# Nanobody substitutions against an EfeO-type cupredoxin-like protein

The target was an EfeO-type cupredoxin-like domain-containing protein from Streptomyces.

Target sequence: MLATACSNGDDQPASPSPAPSSSATAGTQSITMENFAFSPADLQVRPGEKITVVNKDSAAHTVTATEGDTFDTGNIPGGKSGTFTAPAEAGEYAFVCTFHPNMTGTLIVR

Starting nanobody, numbered sequentially along the chain: QVQLQESGGGLVQAGGSLRLSCAASGNILSRYLNGWYRQAPGKEREFVAAIFPSGKTNYADSVKGRFTISRDNAKNTVYLQMNSLKPEDTAVYYCASNNGRYWGQGTQVTVSS

The predicted pose of the binder on its target:
């Protein structure tokens, strides 16, 4: 049973089974903020996809687009989670934490 | 190359007001997130305020209601109006654009009690 073309394959995590909100970051739909860094720093998603953001630091963070006003989670307190929606248009969108501007990443919408 | 230059710092009594300016050498301030940050002696640099291309603003809790960030696109300048100043606001204030890629040199604000 492998290779079902209509599925997303099964790296598994497809279903939000989990607890593994952290592991759900296997490159889709989730960003973890830890040690003042985004993981993954480069995340590929589909247009309009909802993305979960988990803050594992004690400091507050944001996920904020650097150009335009394409997305902004606002303040996510330490230990909390938030969400944002990927842009509808394909492209690469740099983002940062507004509180810690050297904390950077890229959202790739395809 | 983009250069940012802050001005308007100085010594002011508690309760007073000061207006900082950040002039950019290129027409970038309307395209990117811009912000003010500050660093007191012995402390880490901290977020103060940000303004988005749309004009949306965001403030640190410690300054909300007292500070106002604004932008004049014709002058390619971002401002920080600081009212009801407290000694705790004493710091070097930096402006940043392109989210920390470009920084000014800083301007000192000292609030005496």
């Amino acid at each position: 049973m492998l290779a079902t073309a209509c599925s997303n394959g099964d790296d598994q995590p497809a279903s939000p089974s989990p607890a593994p909100s952290s592991s759900a970051t296997a490159g889709t739909q989730s960003i973890t903020m830890e040690n003042f860094a985004f993981s993954p720093a480069d995340l590929q998603v589909r247009p309009g996809e909802k993305i979960t953001v988990v803050n594992k630091d004690s400091a507050a963070h944001t996920v904020t687009a650097t150009e335009g006003d394409t997305f902004d989670t606002g303040n996510i307190p330490g230990g909390k989670s938030g969400t944002f929606t990927a842009p509808a248009e394909a492209g690469e969108y740099a983002f940062v934490c507004t509180f810690h501007p050297n904390m950077t990443g890229t959202l790739i919408v395809r | 190359q983009v250069q940012l230059q802050e001005s308007g710092g100085g010594l002011v009594q508690a309760g007073g007001s000061l207006r900082l300016s950040c002039a950019a050498s290129g027409n970038i301030l309307s395209r990117y997130l811009n912000g003010w940050y500050r660093q007191a002696p012995g402390k880490e640099r901290e977020f103060v305020a940000a303004i988005f291309p749309s004009g949306k603003t965001n403030y640190a809790d410690s300054v909300k209601g007292r500070f106002t960030i604004s932008r004049d696109n014709a002058k390619n300048t971002v401002y920080l109006q600081m009212n009801s100043l407290k000694p705790e606001d004493t710091a070097v204030y930096y402006c940043a654009s392109n989210n920390g890629r470009y920084w000014g040199q800083g301007t000192q604000v000292t609030v005496s009690s």

Every structure and binding outcome here was predicted by computation, and none was measured.

## The CDRs and the target's T64–D72 stretch

With F to H at position 52 and P to F at position 53, both in CDR2, the first candidate was predicted to grip the target far more loosely than the starting design, the current lead. Binder F52 had rested against target T64, D69 and D72, and binder P53 against target G68. The candidate could not be placed reliably, leaving no contacts to explain the loss.

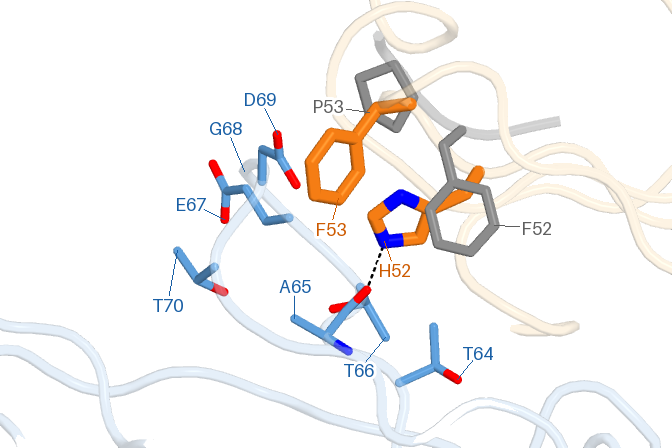
F to H at position 52 and P to F at position 53 near target T64–T70, with old side chains gray, new ones orange and target residues blue. Only one of the repeated predictions is pictured each time, with dashes for its possible hydrogen bonds; the text counts only contacts that most of the models share.

Pairing R to W at position 31 (CDR1) with N to R at position 99 (CDR3) sharply reduced predicted binding. Binder R31 had formed a salt bridge with target E67 and a backbone hydrogen bond with G68, while binder N99 lay against target V96. No dependable complex emerged, and neither substitution could be singled out.

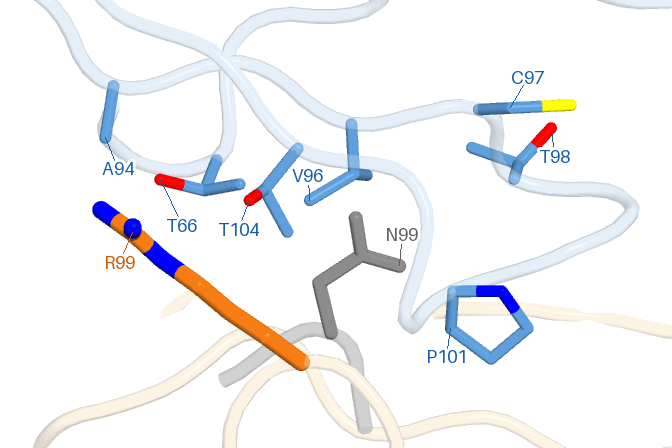
N to R at position 99 near target V96, T98 and P101.

The candidate with Y to K at position 32, in CDR1, was modelled as a weaker binder than the current lead. Like tyrosine, lysine leaned on target E67, and it added a salt bridge. However, binder S54 lost its backbone hydrogen bond to target D69, so the new charge pair may have come at the expense of fit nearby.

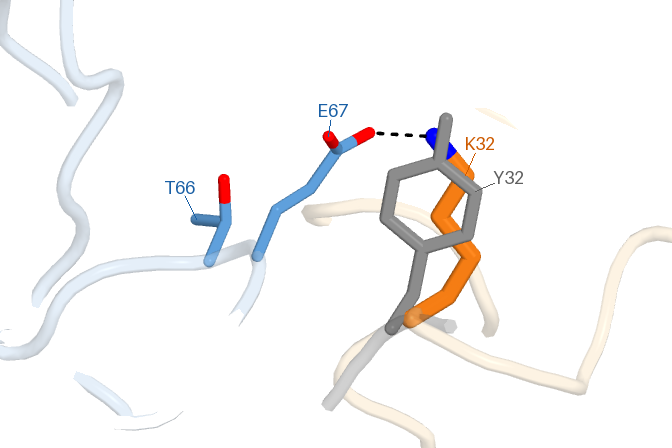
Y to K at position 32 beside target T66 and E67.

F to S at position 52, together with G to P at position 100 in CDR3, was predicted to enhance affinity greatly, and this candidate became the current lead. Serine traded the ring's packing for a hydrogen bond to target D69, and binder L33 gained contact with target T64. The proline only grazed target V96, P101 and N102, much as glycine had grazed P101. A small polar residue plausibly suited the acidic patch better, although the substitutions were not tested separately.

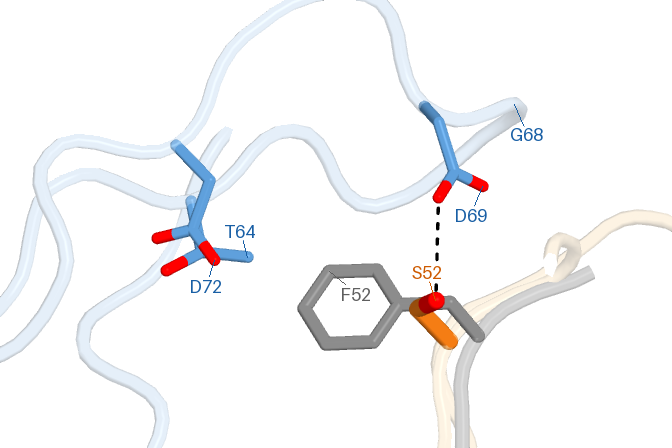
F to S at position 52 among target T64, G68, D69 and D72.

In silico, affinity declined steeply with P to S at position 53 and P to V at position 100. Binder S53 still met target G68 and exchanged proline's packing on D69 for a backbone hydrogen bond, while binder V100 merely brushed target N102. Removing prolines may have loosened the loops, but the contacts did not settle the cause.

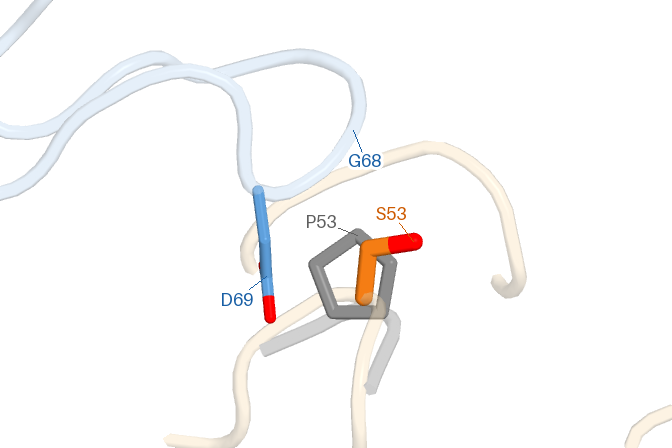
P to S at position 53 beside target G68 and D69.

Once L to F at position 33 was made in CDR1, the modelled grip was much looser than the current lead's. Phenylalanine kept leucine's contacts with target T64 and T66, including the backbone hydrogen bond to T66, and also reached T98. No lost contact explained the drop, though the ring may have fitted poorly among these threonines.

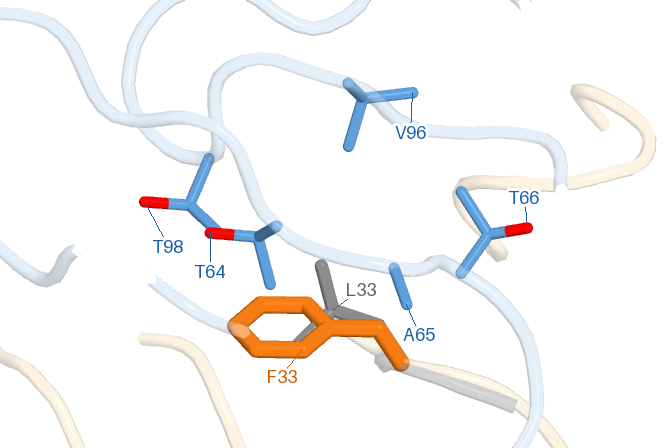
L to F at position 33 near target T64, T66 and T98.

S to Y at position 52 cut predicted binding substantially. Tyrosine lay against target T64 and D72, as the original phenylalanine had, but the hydrogen bond to D69 disappeared, as did binder L33's contact with T64. This single substitution supported the inference that serine suited the site better than an aromatic ring.

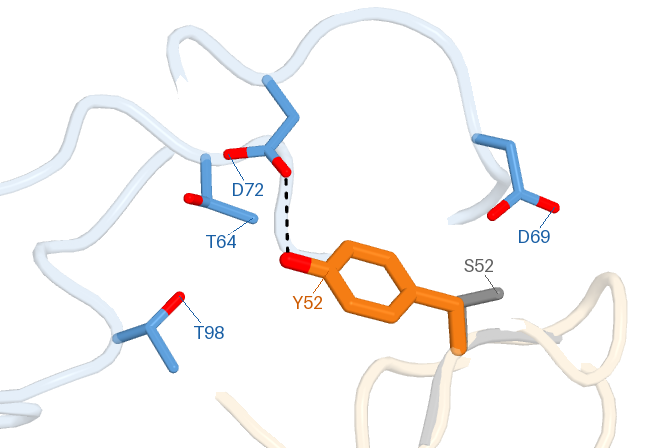
S to Y at position 52 near target T64, D69 and D72, with the old binder laid onto the new pose.

Built from the current lead, the candidate with L to P at position 33 was a far weaker binder by prediction and had no trustworthy placement. Proline lacks an amide hydrogen and restricts the backbone, so it may have disrupted the main-chain pairing that leucine made with target T66.

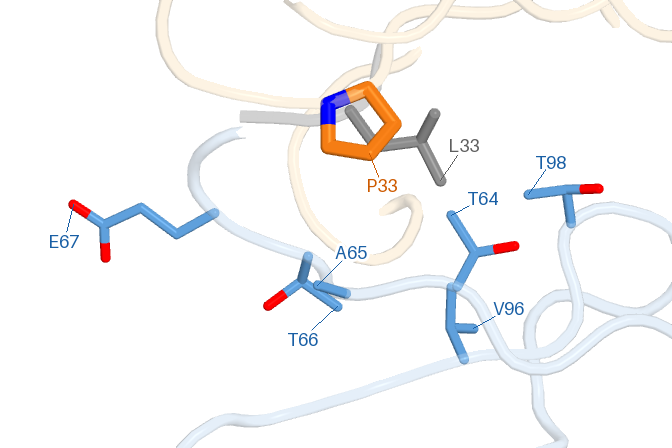
L to P at position 33 near target T64–E67.

R to K at position 31 was predicted to preserve affinity, and the current lead stayed. Lysine lost the salt bridge with target E67 but kept the backbone hydrogen bond with G68, suggesting that the bridge contributed little.

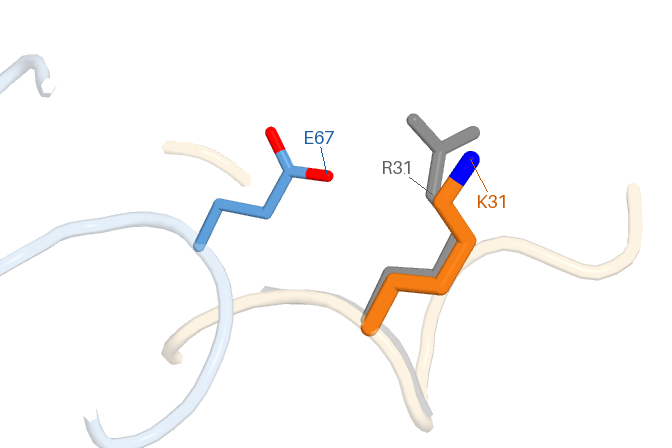
R to K at position 31 beside target E67.

Computed affinity fell far below the current lead's with A to L at position 50 and P to S at position 53, both in CDR2. Leucine pressed against target T98, which alanine had scarcely reached. Serine stayed against target G68 and replaced proline's packing on D69 with hydrogen bonds to its backbone and side chain. These gains did not explain the decline, although P53 had again been removed.

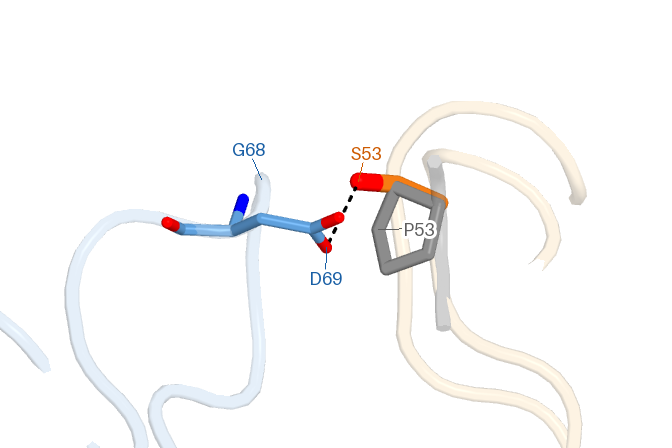
P to S at position 53 next to target G68 and D69.

With Y to W at position 32 and S to D at position 52, the binder was expected to hold the target much more loosely. Tyrosine had rested on target E67 and serine had hydrogen-bonded to D69, but the candidate found no convincing position. Aspartate could have been repelled by D69, though the larger tryptophan might also have contributed.

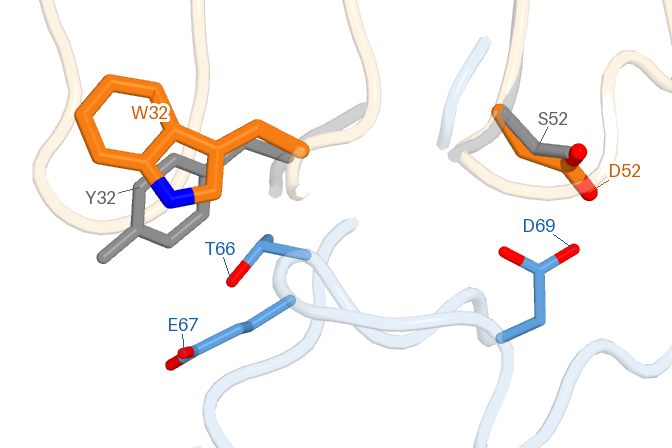
Y to W at position 32 and S to D at position 52 near target T66, E67 and D69, with the variant laid onto the earlier design's pose.

Combining L to G at position 33 with P to R at position 53 severely reduced predicted binding, again without a reliable complex. Glycine removed the side chain that had covered target T64 and T66, and arginine replaced the compact ring lying against G68 and D69. Either could have unsettled its loop.

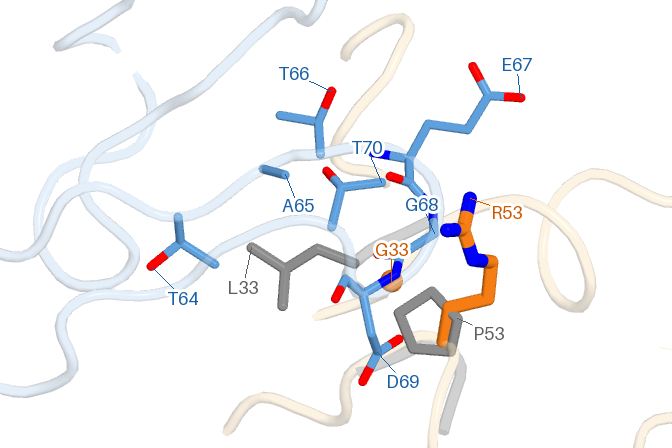
L to G at position 33 and P to R at position 53 along target T64–T70, with the variant laid onto the earlier design's pose.

The candidate carrying L to V at position 33 and S to R at position 54 (CDR2) was modelled as much the weaker binder. Valine kept the backbone bond with target T66 but lost leucine's packing on T64 and T66. Arginine retained the backbone bond to target D69 and replaced serine's side-chain hydrogen bond with packing and a salt bridge. Valine's shorter reach was a plausible but unisolated cause.

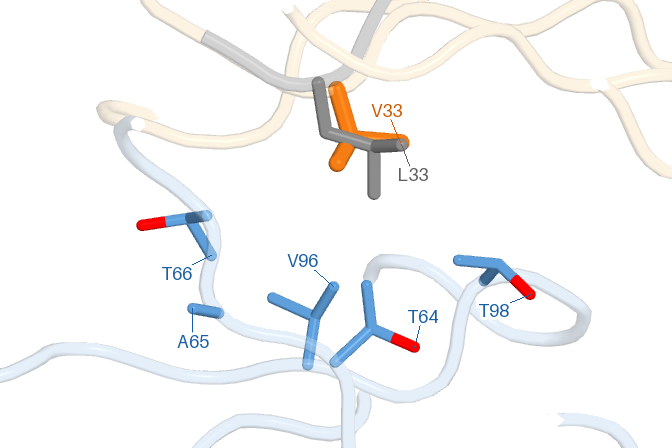
L to V at position 33 near target T64, T66 and T98.

## CDR3, the target's V96–T104 stretch and neighbouring contacts

N to V at position 99 was predicted to enhance affinity, and this candidate became the current lead. Asparagine had lain against target V96, whereas valine settled on P101. A nonpolar side chain probably suited this hydrophobic surface better than an amide.

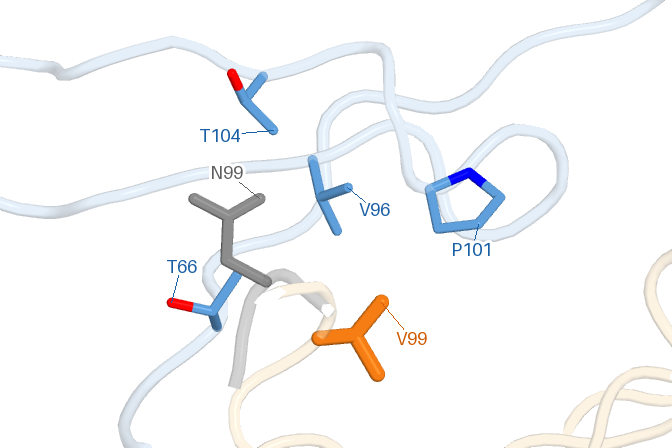
N to V at position 99 near target V96 and P101.

In silico, R to K at position 31 with V to I at position 99 was on par with the current lead, which was kept. Lysine again gave up the salt bridge to target E67 while holding the backbone bond to G68. Isoleucine covered target P101 as valine had, consistent with a preference for nonpolar side chains there.

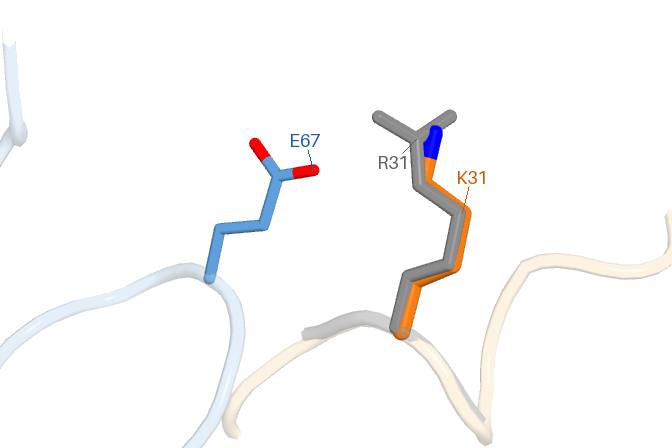
R to K at position 31 next to target E67.

Once N to V at position 58 (CDR2) and P to G at position 100 were made, the predicted grip tightened, and both were carried into the current lead. Asparagine had skimmed target F99, and valine lightly met both T98 and F99. The restored glycine only grazed target P101, where proline had by then been nestling against P101 and T104. These contacts did not explain the gain or show which substitution produced it.

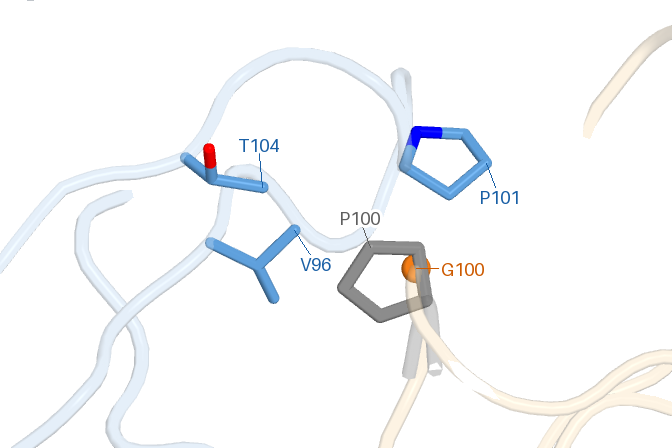
P to G at position 100 near target V96, P101 and T104.

S to M at position 54 with N to A at position 98 (CDR3) did essentially nothing to predicted binding, and neither was kept. Methionine retained the backbone bond to target D69, with packing in place of serine's side-chain hydrogen bond. Alanine lost asparagine's hydrogen bond to target T66 and hardly reached it. Neither side-chain bond appeared essential.

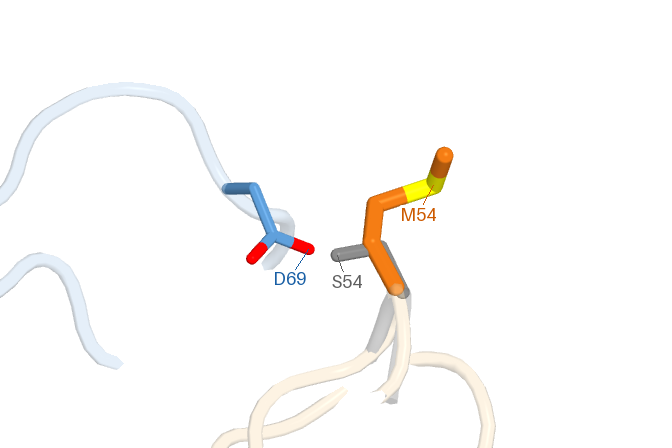
S to M at position 54 beside target D69.

The candidate with P to N at position 53 and N to D at position 98 was computed to be far weaker than the current lead. Binder N53 kept proline's contacts with target G68 and D69 and added a backbone bond to D69, while binder D98 still hydrogen-bonded to target T66. The contacts offered no explanation, but lost rigidity or added negative charge near an acidic loop could have been responsible.

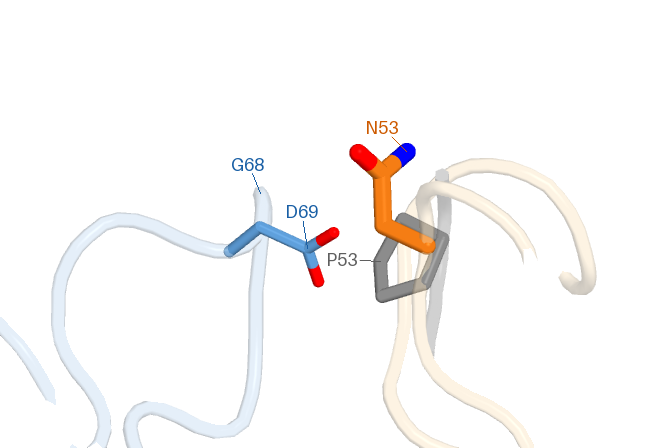
P to N at position 53 beside target G68 and D69.

R to K at position 31, made on the current lead, was predicted to leave affinity about the same and was not adopted. As before, the salt bridge to target E67 vanished and the backbone bond to G68 persisted.

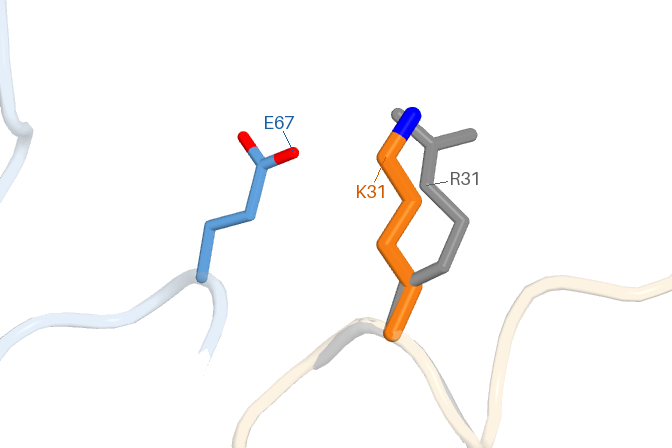
R to K at position 31 near target E67.

## What the target wants from a binder

The best design carried F to S at position 52, N to V at position 58 and N to V at position 99. It had a confidently modelled interface and was predicted to bind far better than the start.

Best design: QVQLQESGGGLVQAGGSLRLSCAASGNILSRYLNGWYRQAPGKEREFVAAISPSGKTVYADSVKGRFTISRDNAKNTVYLQMNSLKPEDTAVYYCASNVGRYWGQGTQVTVSS

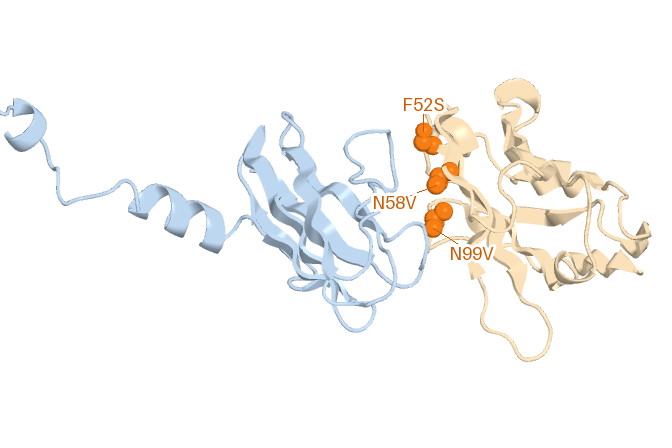
The final complex, with the target pale blue, the binder pale orange and side chains that differ from the start as orange spheres.

Along the target's T66–D69 loop, the predictions favored backbone hydrogen bonds from binder positions 31, 33 and 54, with tyrosine at 32 against target E67. They favored leucine at 33, a small hydrogen-bonding serine at 52 and probably proline at 53, which was only ever replaced alongside another substitution. Position 31 accepted arginine or lysine, and positions 54 and 98 tolerated a joint change to nonpolar residues.

At the target's V96–P101 patch, the predictions favored valine or isoleucine at binder position 99. Binder framework residues Y37, F47 and W103 also lay against this patch, with Y37 hydrogen-bonding to the backbone of target T98, but they were never varied. Valine at 58 and glycine at 100 were favored as a pair.

The predictions argued against aromatic rings at 33 or 52, proline at 33, lysine at 32 and, less certainly, shorter side chains at 33 or new acidic residues near the target's acidic loop. Extra salt bridges and hydrogen bonds were no guarantee of better predicted binding.